# Edits to a nanobody against a Marfavirus NifU domain protein

The target is the NIF system FeS cluster assembly NifU N-terminal domain-containing protein from Marfavirus.

Target sequence: MKTVEIQRHIIAHVQVEVSNGYTQDLMIEVRGSTIFFRSRGKCTECNTMAAKAHAGKAINAAVALIPEMCDYERNEIGRLVLGLI

Starting nanobody, numbered sequentially: QVQLVESGGGLVQAGGSLRLSCAVSGRTFSVYAVGWFRQAPGKEREFVATILWSRSISLYADSVKGRFTISRDTAKNMVFLQMNSLKIEDTALYYCAVNTNEGIIAPIEESQYNYWGQGTQVTVSS

In silico complex, binder last:
Amino acid sequence: MKTVEIQRHIIAHVQVEVSNGYTQDLMIEVRGSTIFFRSRGKCTECNTMAAKAHAGKAINAAVALIPEMCDYERNEIGRLVLGLI
Amino acid sequence: QVQLVESGGGLVQAGGSLRLSCAVSGRTFSVYAVGWFRQAPGKEREFVATILWSRSISLYADSVKGRFTISRDTAKNMVFLQMNSLKIEDTALYYCAVNTNEGIIAPIEESQYNYWGQGTQVTVSS
């Protein structure tokens, strides 16, 4: 027998600030135990349990899509993901 | 104290569109997020979408992704819900609600909302 955790399915649309005040769209989707990040036609992911243990896992997945993301936005993405899961 | 008035509900055919409006007044400086919830007959009220007042962050329930868009007009203290590709299961009483607690970064639970409108009916027919 295995235990199944039911995760909430929420989509966040974020306009992420990058250098010089420009923004880039980021979509964050929580589906089951996986968090999907989408921007500019690309997708990365991380596990919800990994993100709960270390918010840096979620931040790294988002930064892989938007490496020019400023430090403030990186921290805000981490906080947002923790609020979603 | 914050007051909310919804408008824009009505009868529409499946596949059609409606735009709901929420006028926010009163102590608007305390508004952190404005969200939409809906309640179909015989069902519990469910989260639809929310927008954070001071940031470009919008949150959506999976059931409405790609079809609904929440937006705001800060000059007029208005929040809108653009509903496209409407389905019969979207039929519900739609409520606008305000969260005044900035400590809640992702306010997706109805218990996190302090002020509520009276609701506007959306009916989708085939």

All structures and binding effects described here are computed predictions, not measurements.

Trial 1. R55E, S56N and L59S alter the binder's CDR2, where Arg55 forms salt bridges with target Glu73 and Glu76, Ser56 hydrogen-bonds to target Gln15, and Leu59 packs against target Ala12 and Leu84. Predicted binding is greatly reduced, with no reliable pose. Charge repulsion at 55 and lost nonpolar packing at 59 are plausible causes. The starting design remains the incumbent, the best so far.

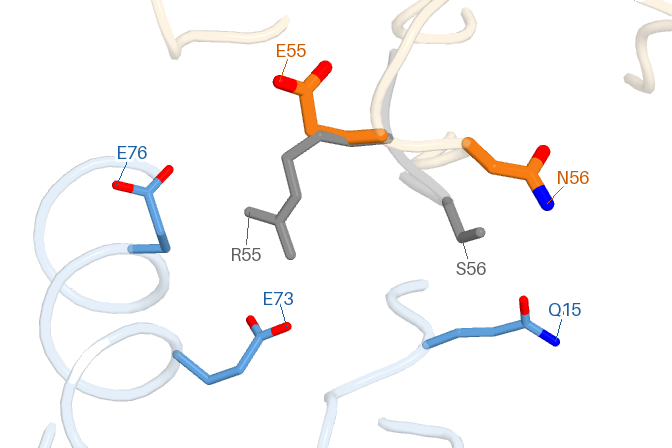
R55E and S56N overlaid on the earlier pose near Gln15, Glu73 and Glu76, with old side chains gray, new ones orange and target residues blue. The close-ups each come from a single predicted structure, whose polar contacts are dashed; only those that persist from model to model count as bonds in the text.

Trial 2. S56N is combined with S58R and E109D. Binder Ser56 and Ser58 make backbone hydrogen bonds with target Gln15 and His13, and CDR3 Glu109 pairs with target Arg8. The modelled interface deteriorates sharply. No dependable pose emerges; the shorter aspartate may fall short of Arg8, but the edits cannot be separated.

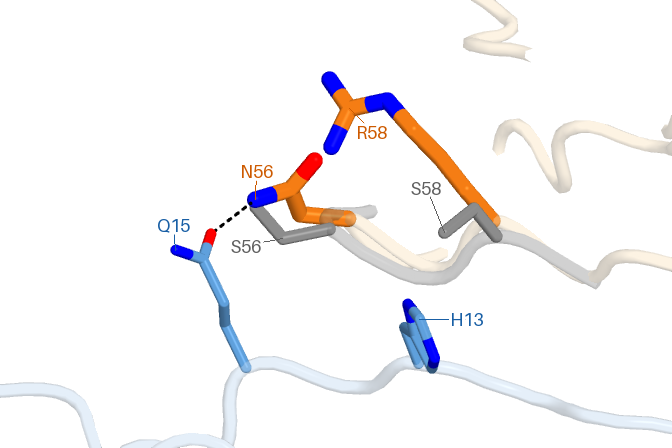
S56N and S58R beside target His13 and Gln15.

Trial 3. I57V and S58Y replace the binder's Ile57, which rests on target Val14 and Leu80, and the neighbouring Ser58. Predicted binding is much reduced, and the binder's placement becomes uncertain. Valine may leave nonpolar space unfilled, or tyrosine may crowd the paired strands.

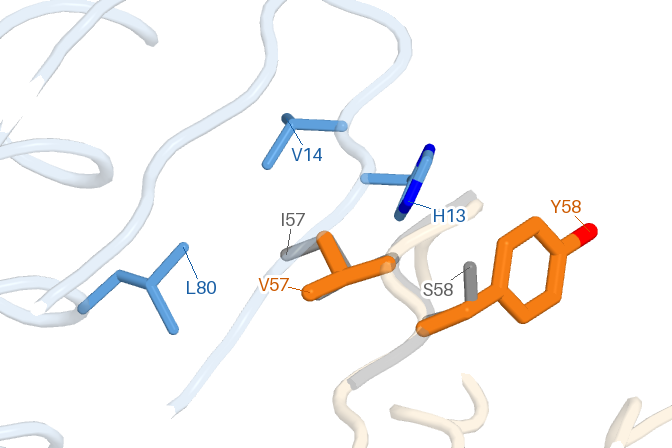
I57V and S58Y with target His13, Val14 and Leu80.

Trial 4. S58M is paired with N114D. Binder Ser58 holds target His13 through its backbone, while CDR3 Asn114 has no consistent target contact. The modelled interface improves greatly, and both edits enter the incumbent. Met58 keeps the backbone bond and adds packing against target His13 and Gln15, although some packing by binder Arg55, Leu59 and Tyr60 disappears. Asp114 stays off the interface, so methionine's flexible, nonpolar cover over the target strand is the likelier, though unisolated, cause.

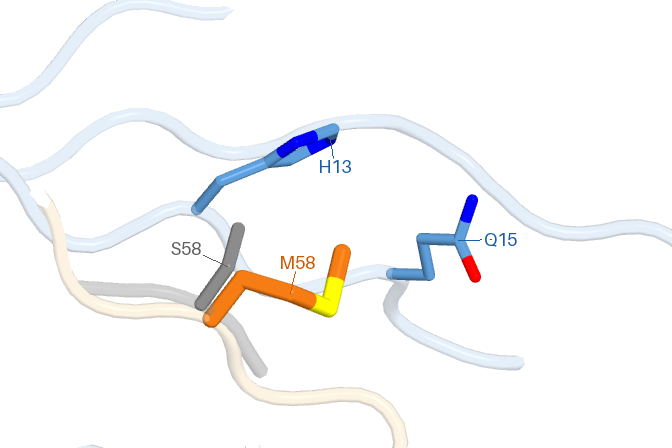
S58M beside target His13 and Gln15.

Trial 5. R55Y, S56N and L59N are applied together. Binder Arg55 now pairs with target Glu76 but lies near the like-charged Arg79, Ser56 bonds to target Gln15, and Leu59 contacts target Ile10 and Ala12. Predicted binding is strongly reduced, without a credible pose. A polar amide probably suits the nonpolar surroundings of 59 poorly, though the other edits may contribute.

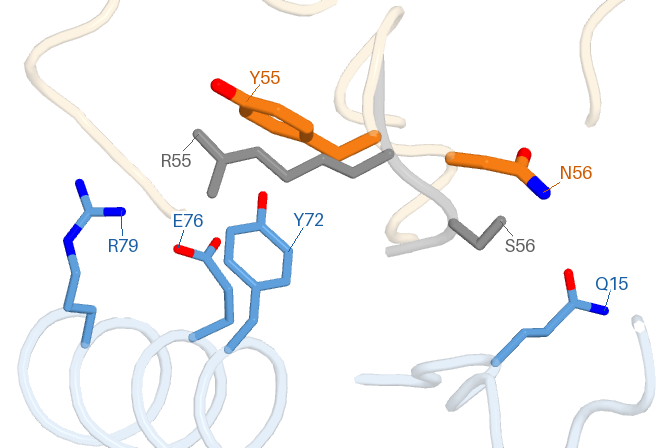
R55Y and S56N overlaid on the earlier pose, with target Gln15, Tyr72, Glu76 and Arg79.

Trial 6. L52Y replaces a binder CDR2 leucine that has no persistent contact with the target. Predicted binding is improved, and the edit is carried forward. Tyr52 only grazes target Leu80, while binder Ile105 gains packing on target Gly83. The larger ring may brace the loops against the helix, but these small changes do not fully explain the gain.

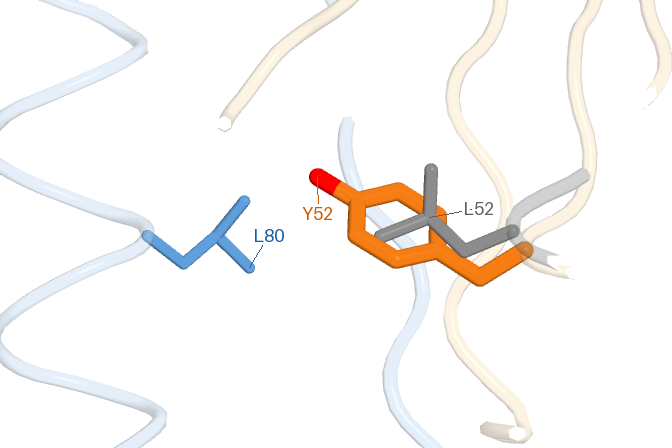
L52Y near target Leu80.

Trial 7. L59K and E109D change the binder leucine lying on target Ile10 and Ala12 and the glutamate paired with target Arg8. The modelled interface deteriorates severely, leaving no trustworthy pose. Burying lysine's charge among nonpolar groups is probably costly, and shortening the acid may compound this.

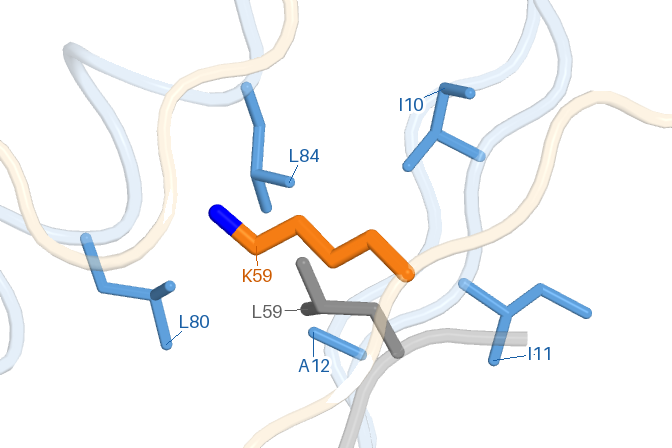
L59K among target Ile10, Ala12, Leu80 and Leu84.

Trial 8. R55I replaces binder Arg55, which by now only brushes target Tyr72 and Glu76. Predicted binding is reduced. Ile55 touches the same pair just as lightly, while binder Ser56 loses a hydrogen bond to target Gln15 and Ile105 leaves target Gly83. Branching close to the backbone may disturb the loop without adding useful packing.

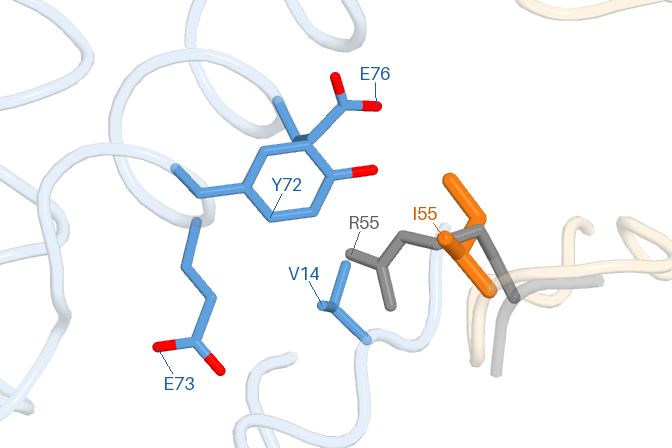
R55I near target Tyr72, Glu73 and Glu76.

Trial 9. M58Q and L59F alter adjacent binder residues: Met58 covers target His13 and Gln15, and Leu59 meets target Ile10 and Ala12. The result is a large reduction in predicted binding. Gln58 retains the backbone bond but loses the packing. Phe59 reaches further, to target Leu80 and Leu84, yet binder Ile57 loses Leu80 and Ile108 loses its backbone bond to target Arg8. The ring may displace its neighbours, or the loss of methionine may dominate.

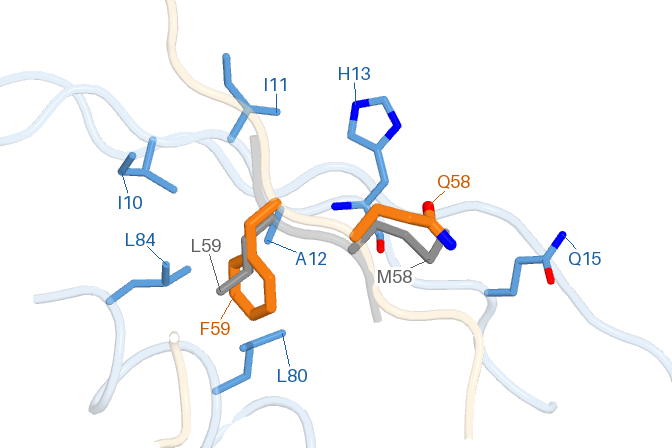
M58Q and L59F with target Ile10, Ala12, His13, Gln15, Leu80 and Leu84.

Trial 10. I108L edits binder CDR3 Ile108, which packs against target Arg8 and Ile10 and makes a backbone hydrogen bond to Arg8. Predicted binding is essentially unchanged, and the incumbent stands. Leu108 preserves the packing but not the bond. Binder Asp62 gains a salt bridge with target Arg31, while Leu59 loses target Ile10, so gains and losses may cancel.

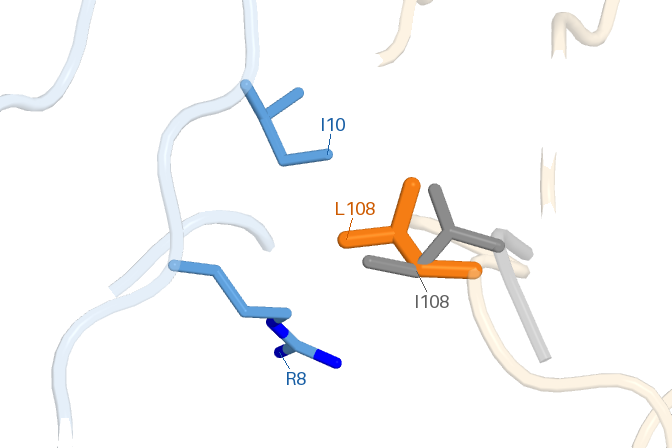
I108L beside target Arg8 and Ile10.

Trial 11. G103D and I105L accompany I108L in CDR3. Binder Gly103 makes no regular target contact, Ile105 lies on target Arg79 and Gly83, and Ile108 meets target Arg8 and Ile10. The modelled interface holds about level, so none is adopted. Asp103 finds no partner, Leu105 repeats the isoleucine's contacts, and Leu108 keeps only Ile10. Similar nonpolar volume probably makes the swaps tolerable.

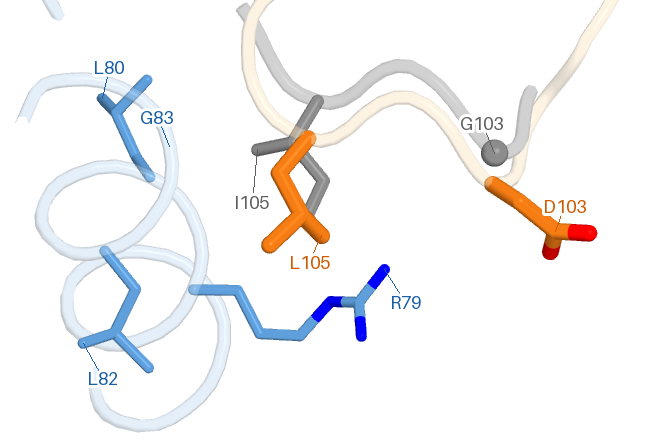
G103D and I105L near target Arg79, Leu80, Leu82 and Gly83.

Trial 12. R55H, I57L and E109D affect the binder's light touch on target Tyr72 and Glu76, its packing on Val14 and Leu80, and its salt bridge to Arg8, respectively. Predicted binding is heavily reduced. The pose shifts: His55 and Asp109 lack stable contacts, and Leu57 meets target Val14, Val16 and Glu76. Binder Met58 takes over from Ser56 in backbone bonding to target Gln15, suggesting that the strands slip out of register.

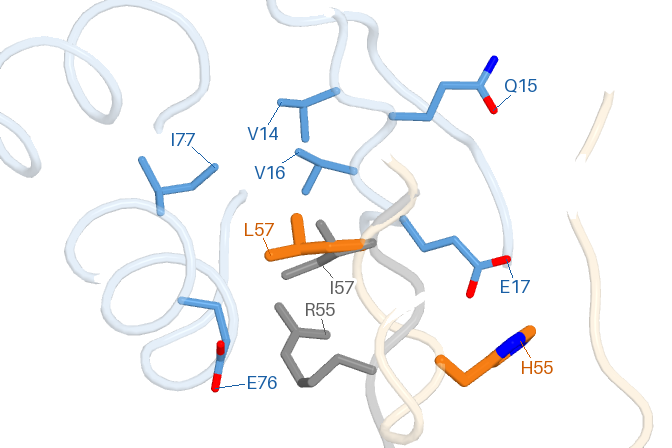
R55H and I57L, with the old binder overlaid on the new pose, near target Val14, Gln15, Val16 and Glu76.

Trial 13. R55S, I57Y and I108V replace binder residues that respectively skim target Tyr72 and Glu76, rest on Val14 and Leu80, and contact Arg8 and Ile10. The modelled interface deteriorates drastically, and no pose is well defined. Tyrosine may be too bulky between the target's strand and helix, although the two shortened side chains could also matter.

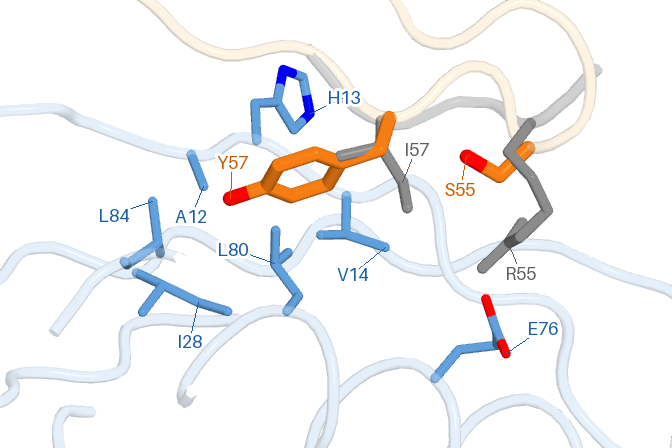
R55S and I57Y overlaid on the earlier pose, with target Val14, Glu76 and Leu80.

Trial 14. L59T alone changes the binder leucine that packs against target Ile10 and Ala12. Predicted binding is greatly reduced, with no convincing pose. This isolates position 59 as sensitive: threonine is shorter and more polar, and probably cannot fill the nonpolar space.

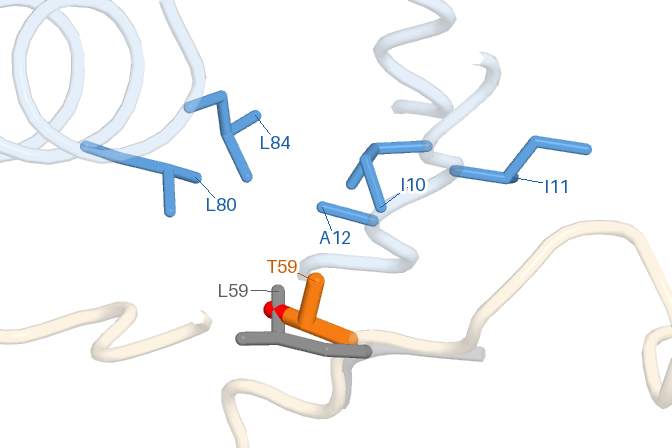
L59T among target Ile10, Ala12, Leu80 and Leu84.

Trial 15. R55M, N99S and I105L are introduced together. Binder Arg55 skims target Tyr72 and Glu76, CDR3 Asn99 has no lasting target contact, and Ile105 lies on target Arg79 and Gly83. The modelled interface improves, and all three join the incumbent. Met55 packs against Tyr72 and Glu76, Leu105 adds target Leu82, and Ser99 remains out of contact. Binder Glu102 gains a backbone hydrogen bond to target Arg79, Ala106 reaches target Leu84, and Leu59 trades target Ile10 for Leu80, which Ile57 releases. Closer seating on the helix probably underlies the gain.

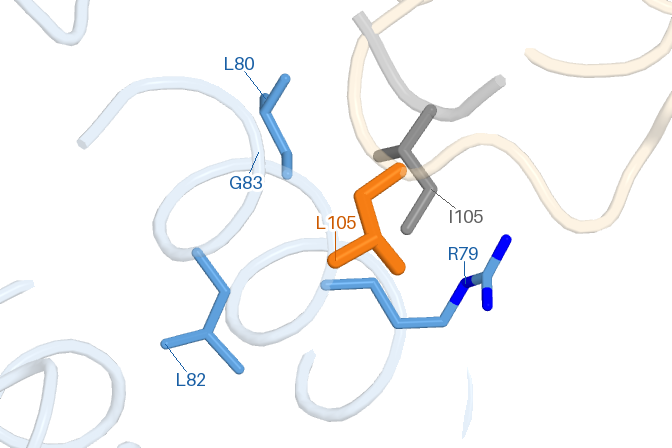
I105L against target Arg79, Leu80, Leu82 and Gly83.

Trial 16. L105I reverts the binder leucine that spans target Arg79, Leu82 and Gly83. Predicted binding is sharply reduced, so leucine stays. Ile105 misses Leu82, and the contacts of binder Met55 with target Tyr72, Leu59 with Leu80, and Glu102 with Arg79 vanish. Leucine's more distant branch point apparently fits the helix better. Since I105L brings no net gain in trial 11, its benefit probably depends on the accompanying residues.

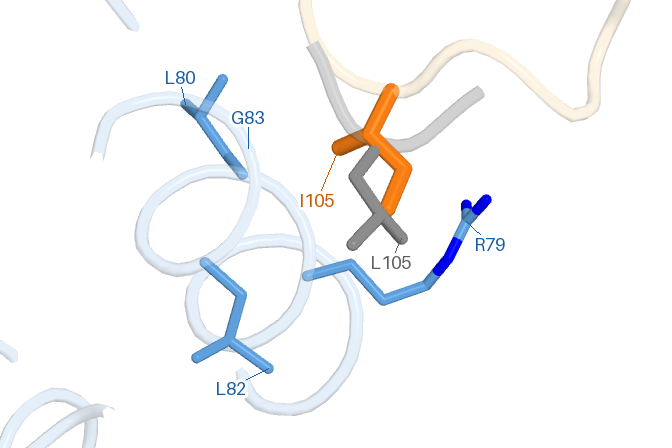
L105I against target Arg79, Leu80, Leu82 and Gly83.

The best design is that of trial 15, carrying L52Y, R55M, S58M, N99S, I105L and N114D. Its predicted binding is greatly improved over the start, and its modelled interface is confident.

Final sequence: QVQLVESGGGLVQAGGSLRLSCAVSGRTFSVYAVGWFRQAPGKEREFVATIYWSMSIMLYADSVKGRFTISRDTAKNMVFLQMNSLKIEDTALYYCAVSTNEGILAPIEESQYDYWGQGTQVTVSS

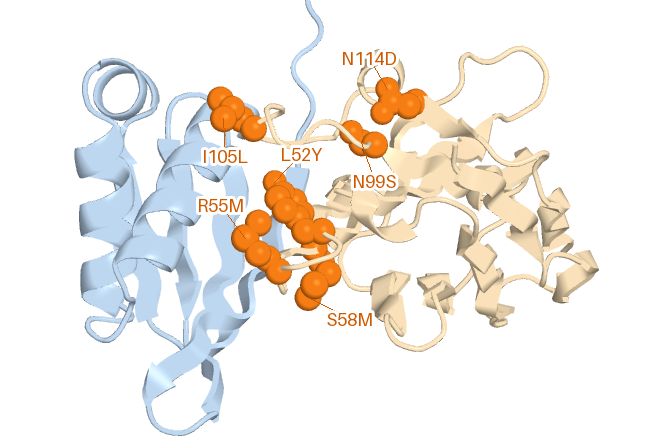
The final complex, with the target pale blue, the binder pale orange and side chains that differ from the start as orange spheres.

The predictions favor a binder that pairs with the target's strand and packs against the neighbouring helix. Binder Ser56, Met58, Tyr60 and Asp62 make backbone bonds to target Gln15, His13, Ile11 and His9, respectively. Along this stretch, the preferred side chains are methionine at 58 over His13 and Gln15, isoleucine at 57 on Val14, and leucine at 59 on Ala12 and Leu80.

Against the helix, the models favor leucine at binder 105, together with flexible methionine at 55 and tyrosine at 52. Binder Phe47 and either isoleucine or leucine at 108 cover target Ile10. Salt bridges from binder Glu109 to target Arg8 and from Lys65 to target Glu29 persist in the final model.

The predictions disfavor small or polar residues at binder 59, and isoleucine at 55 or, in the final design, at 105. S56N, E109D, replacements of Ile57, and arginine, tyrosine or glutamine at 58 occur only in combinations with much reduced predicted binding, so they warrant caution although their individual effects are unknown.